# A helical minibinder against a Chloroflexota protein

An arginine projects from a strand of the target, a putative restriction endonuclease domain-containing protein from Chloroflexota, into a cluster of the starting binder's acidic side chains. Beside it lie a strand tyrosine, a partly hydrophobic helix face and a histidine.

Target sequence: MEATKVLTKALMRAEDLFKLPDGGRHYELVRGELIEMSPPGGQHGRIALRVGSRLLAHVESRQLGQVIVESGFRLESNPDTVRGPDVSFMAASRIPAGGIPTGFISGAPDLAVEIVSPGDTVDEIQAKVDDYLSHGTQQVWVIHPATQSVTVYDADGTTQRLRKDDLLDGGEVVPGFSARVGELF

Starting 70-residue minibinder: MDKETEELFDEADELFKELNKKKMFKKFPQALKKRFQIDWLEYTKGDNITEEEKEELKEMVKELKEIYNQ

In silico complex, binder last:
């Protein structure tokens, strides 16, 4: 009798993830299943900073909300899903009176930014984009370092492919934001 | 990238623009999946696309045309 009780394995909760020794920073939670994430490379970190800093400068000068890096968002509960977009934006109206919490943020960001790493697969990125959009994210930016391009997935179901000479426009999600794609690399 | 492969990616781009205009990505989630797959192929392989991957690209473009013509 080797494995008749394997079905009793409990699904992981967001609280369990947050209590991991590293705060769960190398993991995401998808409907209770722990998913290990590859450590980011140097170019990934550089691009995240260049995107985040441009968003931050724009957002703060106009008091539009908050720009956050590598924060976990609890998109759904029971079973729990926690995704950590590389960069995110939350509109001021979405921020609780107590401010950004010390733990994971409940709900979805208005903008999620994912920077593709060499170890990522198309299915993994698609799953993240689907999770963000289905839980209220207005736009997802998927950044492809190898081609210096960005694909914008909008909650209205449209997509736009932007190459290095195109402008990345924040639209209604980040009003007035614009950056030339090539400058993000 | 050889000329045939480049033309396939260009054709896909034009189809995606038309699908956006008709708002067909919401009606046909499989079209959005093809968007991910085709973009992934171009962004990660580019000039290094294999003959097998080129055949996959041809089939994906054909499927997009079928969706577009609905």
């Amino acid at each position: 009798m080797e494995a008749t009780k394997v079905l009793t394995k409990a699904l992981m909760r967001a609280e369990d993830l947050f209590k991991l020794p590293d705060g769960g920073r190398h993991y995401e939670l998808v409907r209770g299943e722990l998913i290990e994430m590859s450590p980011p490379g140097g170019q990934h970190g550089r691009i995240a900073l260049r995107v985040g800093s441009r968003l931050l400068a724009h957002v703060e000068s106009r008091q539009l909300g908050q720009v956050i890096v590598e924060s976990g968002f609890r998109l759904e509960s029971n079973p729990d899903t926690v995704r950590g977009p590389d960069v995110s934006f939350m509109a001021a109206s979405r921020i609780p009176a107590g401010g950004i919490p010390t733990g994971f943020i409940s709900g979805a960001p208005d903008l999620a930014v994912e920077i593709v790493s060499p170890g990522d697969t198309v299915d993994e990125i698609q799953a993240k984009v689907d999770d963000y959009l289905s839980h209220g994210t207005q736009q997802v930016w998927v950044i492809h370092p190898a081609t210096q391009s960005v694909t914008v997935y909008d909650a209205d179901g449209t997509t736009q492919r932007l190459r290095k000479d195109d402008l990345l426009d924040g639209g209604e999600v980040v009003p007035g934001f614009s950056a030339r794609v090539g400058e993000l690399f | 990238m050889d000329k045939e492969t480049e033309e396939l990616f260009d054709e896909a781009d034009e189809l995606f623009k038309e699908l956006n205009k008709k708002k067909m990505f919401k009606k046909f989630p499989q079209a959005l999946k093809k968007r991910f797959q085709i973009d992934w192929l171009e962004y990660t392989k580019g000039d290094n696309i294999t003959e097998e991957e080129k055949e996959e690209l041809k089939e994906m473009v054909k499927e997009l045309k079928e969706i577009y013509n609905q």

That arginine is the target's Arg161, with Arg163 nearby. The binder meets the site mainly through its second helix, helped by its first helix and the connecting loop. Each trial edits the best design so far, called the reference. All structures and binding effects here are computed, not measured, and reflect a prediction model's judgment of the interface.

## The second helix and its aromatic face

Trial 1 changes the binder's threonine 44, which has no lasting target contact, to asparagine. Computed binding holds level, and the edit is not kept. Asn44 hydrogen-bonds to the target's His144, but the binder's Trp40 leaves that histidine and its Asp13 loses a salt bridge to Arg163, perhaps cancelling the gain.

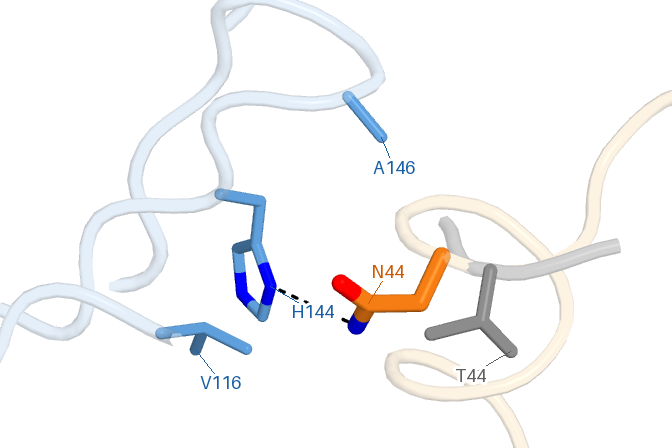
Threonine 44 to asparagine near His144, with the old side chain gray, the new one orange and target residues blue. Throughout, dashed lines are the polar contacts of just the one model drawn; the description keeps to bonds found in a majority of the models.

Trial 2 changes aspartate 13 to glutamate, phenylalanine 36 to tyrosine and tryptophan 40 to aspartate. Asp13 pairs with both target arginines, Phe36 rests on Gln126, Val129 and Tyr153, and Trp40 covers a patch including Val122, Ile125 and His144. The variant roughly matches the reference in silico and is set aside. Glu13 trades the salt bridges for a hydrogen bond to Arg161's backbone, Tyr36 adds Ile125, and Asp40 retains only Val122. New contacts, including a salt bridge from binder Lys33 to target Asp123, may offset the losses.

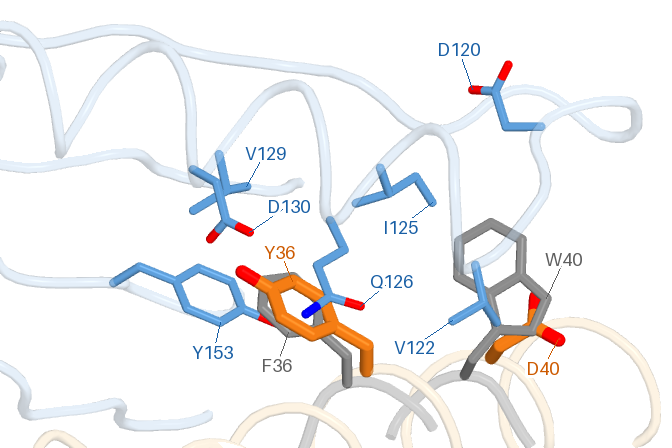
Phenylalanine 36 to tyrosine and tryptophan 40 to aspartate, with target Val122, Ile125 and Tyr153.

## Along the target's strands

Trial 3 changes asparagine 20 to aspartate, lysine 26 to arginine and glutamate 42 to serine. Asn20 hydrogen-bonds to the backbone of target Thr159, Lys26 grazes the loop around Asp156, and Glu42 pairs with both arginines. Computed binding goes down, and no reliable pose emerges. One possible cause is that aspartate lacks asparagine's hydrogen-bond donor.

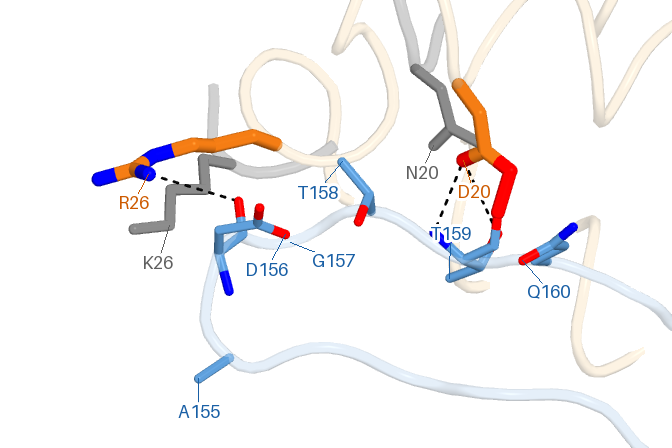
Asparagine 20 to aspartate and lysine 26 to arginine, beside target Ala155 through Gln160.

Trial 4 again changes asparagine 20 to aspartate, along with lysine 33, which lies against target Gln126, to glutamate, and the arginine-paired glutamate 42 to lysine. The variant underperforms in silico and cannot be placed with confidence. The reversed charges may be repelled by target Asp123 and the arginines, respectively.

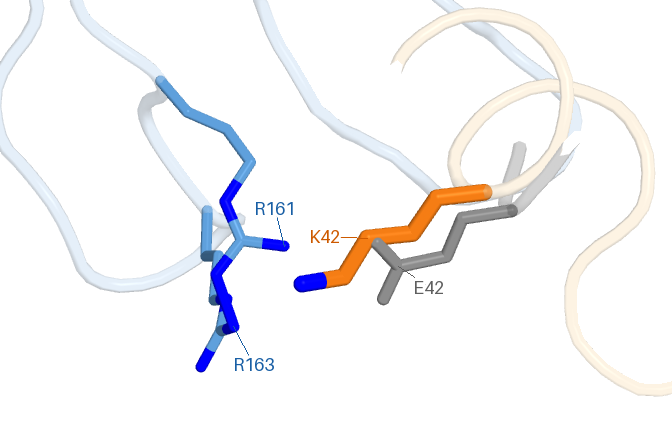
Glutamate 42 to lysine, with target Arg161 and Arg163.

Trial 5 changes arginine 35 to tryptophan. Arg35 lies along the target's Thr159 and Arg161, despite sharing the latter's charge. Computed binding drops, leaving the pose uncertain. A rigid indole may not fit where a flexible chain does.

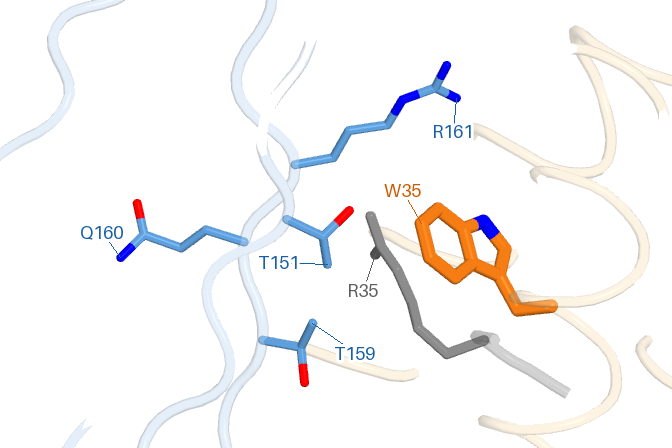
Arginine 35 to tryptophan, near target Thr159 and Arg161.

Trial 6 changes aspartate 13 to isoleucine, arginine 35 to asparagine and phenylalanine 36 to lysine. The first two touch target Arg161, and the third spans Val129 and Tyr153. This combination underperforms in silico. No dependable pose results, though removing an acid and putting charge on a hydrophobic patch are both plausible costs.

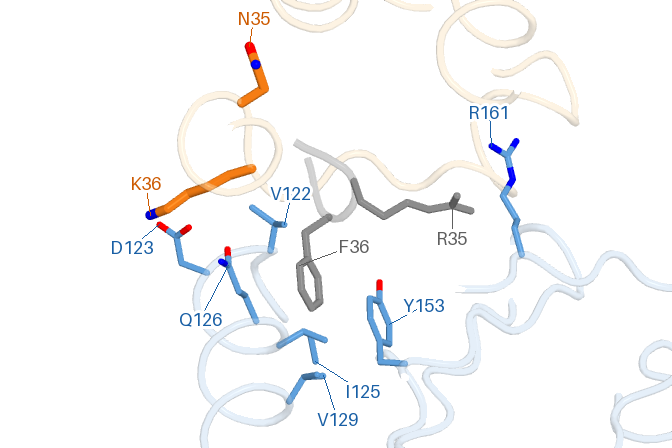
Phenylalanine 36 to lysine and arginine 35 to asparagine, overlaid on the reference pose near target Tyr153 and Arg161.

Trial 7 changes aspartate 13 to lysine, leucine 32 to serine and lysine 33 to proline. Their target partners are, respectively, the arginines, Tyr153 and Gln126. Computed binding goes down, with no clear placement. Charge repulsion, lost packing and a proline-strained helix could each contribute.

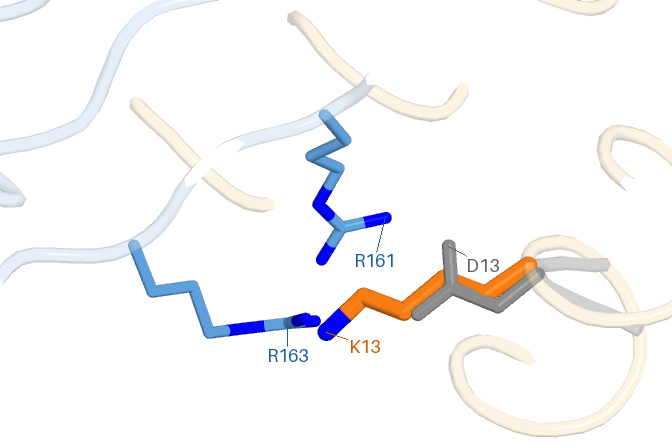
Aspartate 13 to lysine, overlaid on the reference pose by target Arg161 and Arg163.

## Between the target's helix and its arginines

Trial 8 changes glutamine 37, which only brushes target Val122, to phenylalanine. The edit underperforms in silico and leaves the pose unresolved. So faint an original contact does not explain the loss.

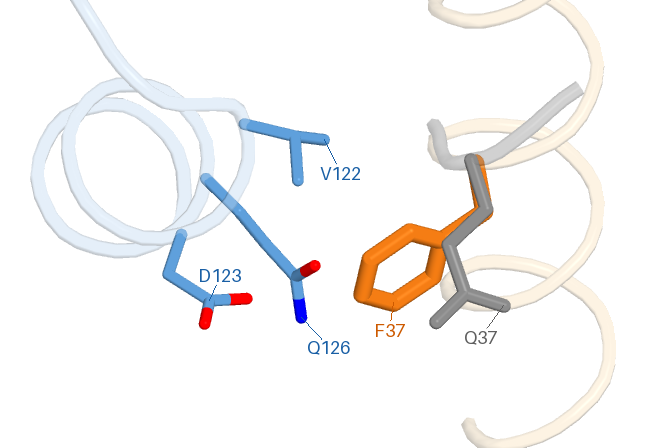
Glutamine 37 to phenylalanine, near target Val122, Asp123 and Gln126.

Trial 9 changes phenylalanine 36 to glutamine, aspartate 39 to tryptophan and glutamate 42 to lysine. The ring occupies the hydrophobic patch, and both acids pair with target Arg161. Computed binding falls. The model finds no convincing arrangement, possibly because packing and charge pairing are disrupted together.

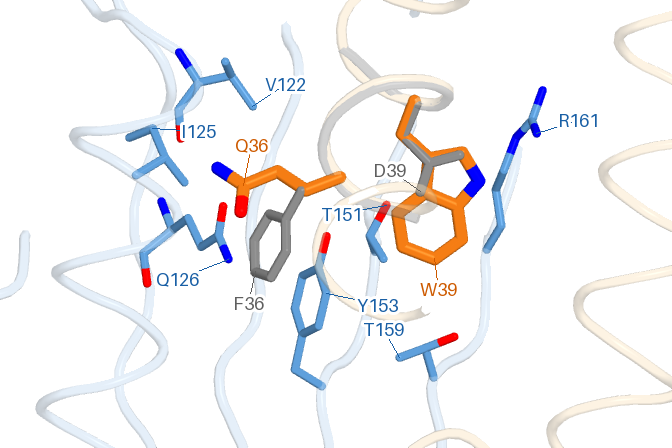
Phenylalanine 36 to glutamine and aspartate 39 to tryptophan, overlaid on the reference pose near target Tyr153 and Arg161.

Trial 10 changes only aspartate 13, a partner of both target arginines, to lysine. It underperforms in silico, without a trustworthy pose. This reversal is thus sufficient for a loss, probably because it sets one positive charge against others.

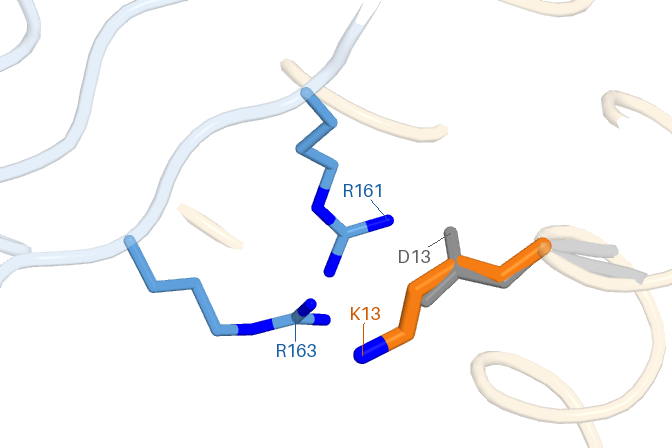
Aspartate 13 to lysine, superimposed on the reference pose with target Arg161 and Arg163.

Trial 11 changes aspartate 39, salt-bridged to target Arg161, to asparagine. Computed binding declines, and the placement becomes doubtful. Because the amide preserves size while removing charge, the charge seems to matter here.

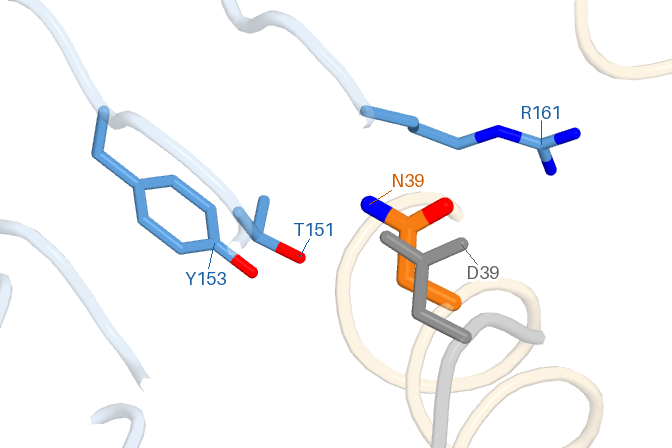
Aspartate 39 to asparagine, with target Thr151, Tyr153 and Arg161.

## Around the target's histidine

Trial 12 changes tryptophan 40, spread between target Val122, His144 and their neighbors, to tyrosine. The variant underperforms in silico and has no settled pose. Smaller size alone is a poor explanation, since aspartate is tolerated here alongside the other edits of trial 2.

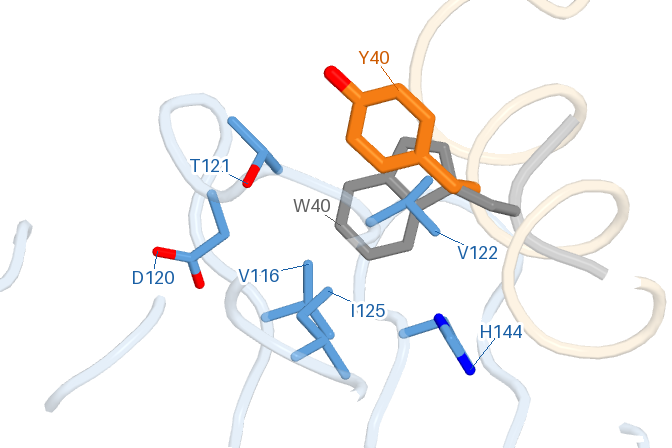
Tryptophan 40 to tyrosine, among target Val116, Val122, Ile125 and His144.

Trial 13 changes glutamate 6 to lysine, phenylalanine 25 to leucine and threonine 44 to asparagine. Only Phe25 has a steady target contact, with Gly157. Computed binding goes up sharply, and all three edits enter the reference. Asn44 rests against His144, while Lys6 and Leu25 make no lasting contact. The binder's Phe36 gains target Val122 and Ile125, and its Asp39 gains Thr151, although Asn20 releases the strand. The second helix may sit more snugly, but no edit can take sole credit, and Asn44 alone was neutral.

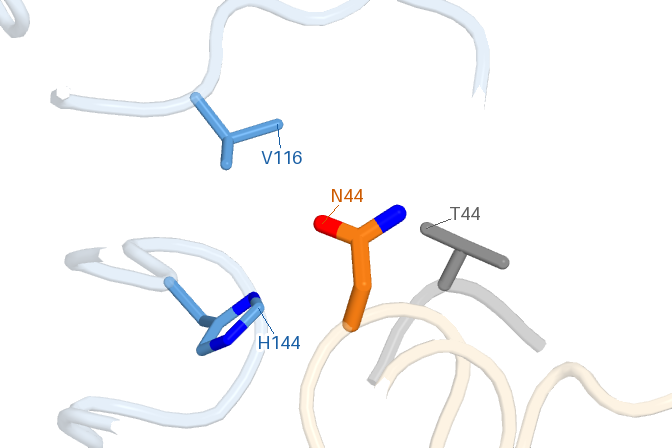
Threonine 44 to asparagine, beside target Val116 and His144.

Trial 14 changes tyrosine 43 to asparagine. The ring lies against the target's His144, Thr151, Arg161 and Arg163. The variant far outperforms the reference in silico and replaces it. Asn43 hydrogen-bonds to His144, Thr147 and Arg161, while binder Asp13 regains Arg163 and binder Phe16 reaches Thr159. A compact amide, able to donate and accept hydrogen bonds, appears to suit these polar surroundings better than a bulky ring.

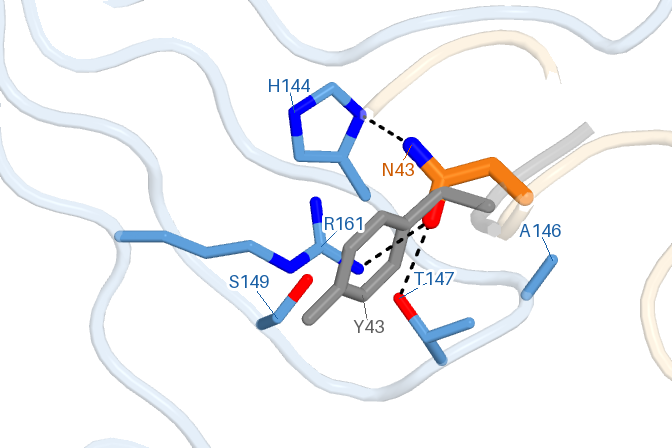
Tyrosine 43 to asparagine near target His144, Thr147 and Arg161, with the old binder overlaid on the new pose.

## The side chains surrounding Arg161

Trial 15 changes aspartate 39 to asparagine, glutamate 42 to alanine and asparagine 44 to glutamine. Asp39 engages target Thr151 and Arg161, Glu42 pairs with both arginines, and Asn44 skims Pro118. Computed binding goes down steeply. In a shifted pose, Asn39 hydrogen-bonds to Tyr153 and Arg161, Ala42 touches Arg161, and Gln44 hydrogen-bonds to His144. These neutral contacts may be poor substitutes for the lost salt bridges.

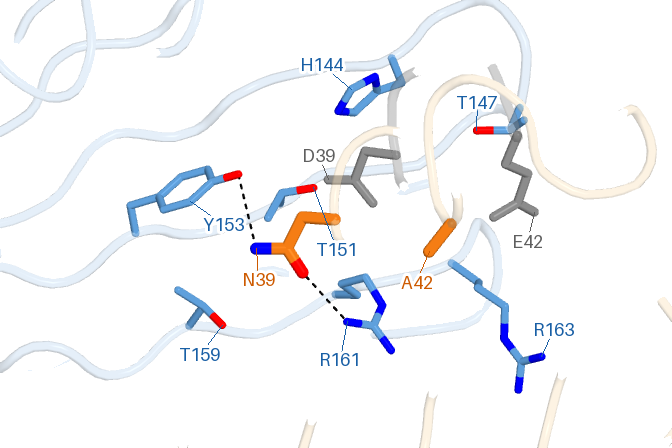
Aspartate 39 to asparagine and glutamate 42 to alanine, with target Tyr153, Arg161 and Arg163.

Trial 16 changes only glutamate 42, still paired with both arginines, to leucine. Computed binding is essentially unchanged, so the reference stands. Leu42 lies against target Thr147 and Arg161. The binder's Asp39 loses its salt bridge, but its Asp10 and Asp13 form new ones to Arg163 and Arg161, suggesting that nearby acids can compensate.

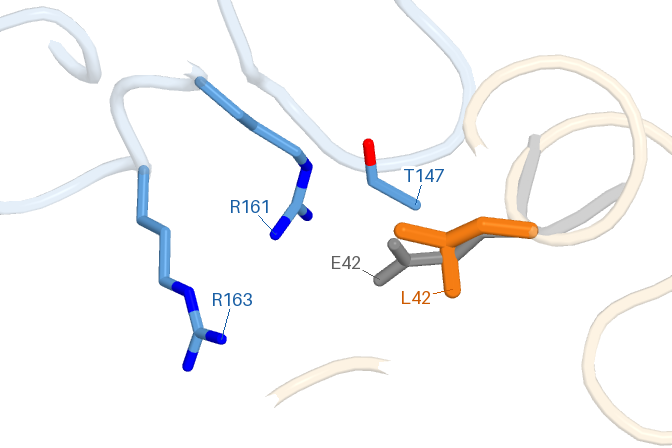
Glutamate 42 to leucine, with target Thr147, Arg161 and Arg163.

Trial 17 changes phenylalanine 9 to asparagine, arginine 35 to lysine and glutamate 42 to histidine. Phe9 grazes target Arg163, Arg35 stretches across Thr151, Tyr153, Thr159 and Arg161, and Glu42 bridges the arginines. In silico, the variant underperforms by a wide margin, with no credible pose. Lysine may lack arginine's broad packing surface, though its effect is not isolated.

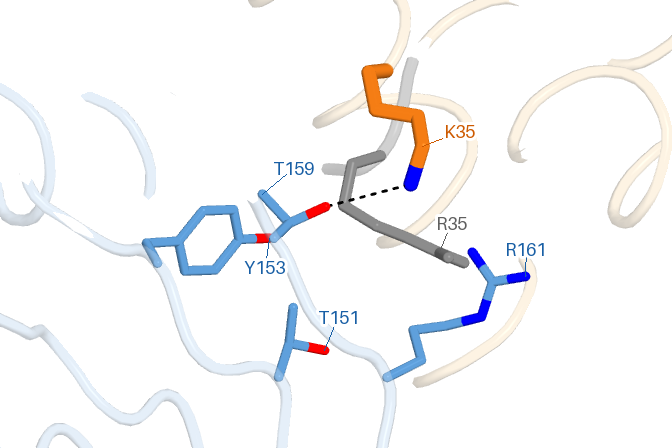
Arginine 35 to lysine, over target Thr151, Tyr153, Thr159 and Arg161.

Trial 18 changes phenylalanine 16 to tyrosine, leucine 25 to valine and aspartate 39 to glycine. In this reference Phe16 touches target Thr159, Leu25 touches Thr158, and Asp39 holds Thr151 and Arg161. Computed binding plunges, and the pose is undetermined. Glycine removes the acid and may loosen the helix, but the other edits could share responsibility.

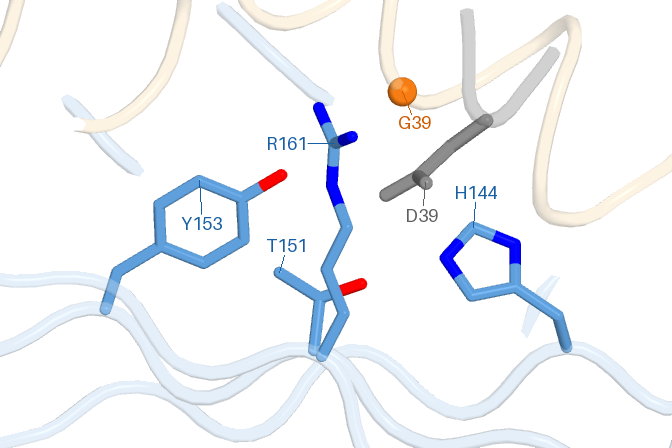
Aspartate 39 to glycine, near target Thr151, Tyr153 and Arg161.

## The whole interface

The best design comes from trial 14. It carries glutamate 6 to lysine, phenylalanine 25 to leucine, tyrosine 43 to asparagine and threonine 44 to asparagine. It far outperforms the start in silico, with a confidently predicted interface.

Final sequence: MDKETKELFDEADELFKELNKKKMLKKFPQALKKRFQIDWLENNKGDNITEEEKEELKEMVKELKEIYNQ

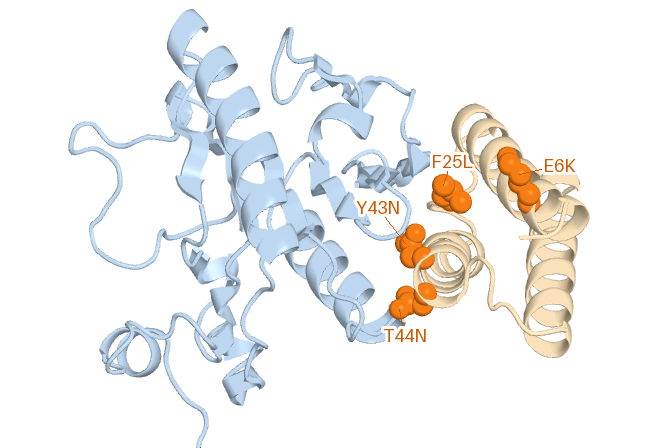
The final complex, with the target pale blue, the binder pale orange and side chains that differ from the start as orange spheres.

The predictions favor acids facing the target's Arg161 and Arg163, especially at binder positions 13 and 39, while position 42 accepts glutamate or leucine. The clearest single preference is asparagine at 43, linking target His144, Thr147 and Arg161. The favored design also lays Arg35 across the strands and sets Leu32 and an aromatic residue 36 against target Tyr153, with that ring reaching Ile125 and Val129. Its Trp40 rests by target Val122. Lys6, Leu25 and Asn44 are supported only as a group.

The predictions disfavor lysine at 13, tryptophan at 35, phenylalanine at 37, asparagine at 39 and tyrosine at 40. Combined edits also argue, less directly, against lysine at 42, lysine or glutamine at 36, and proline or glycine within the second helix.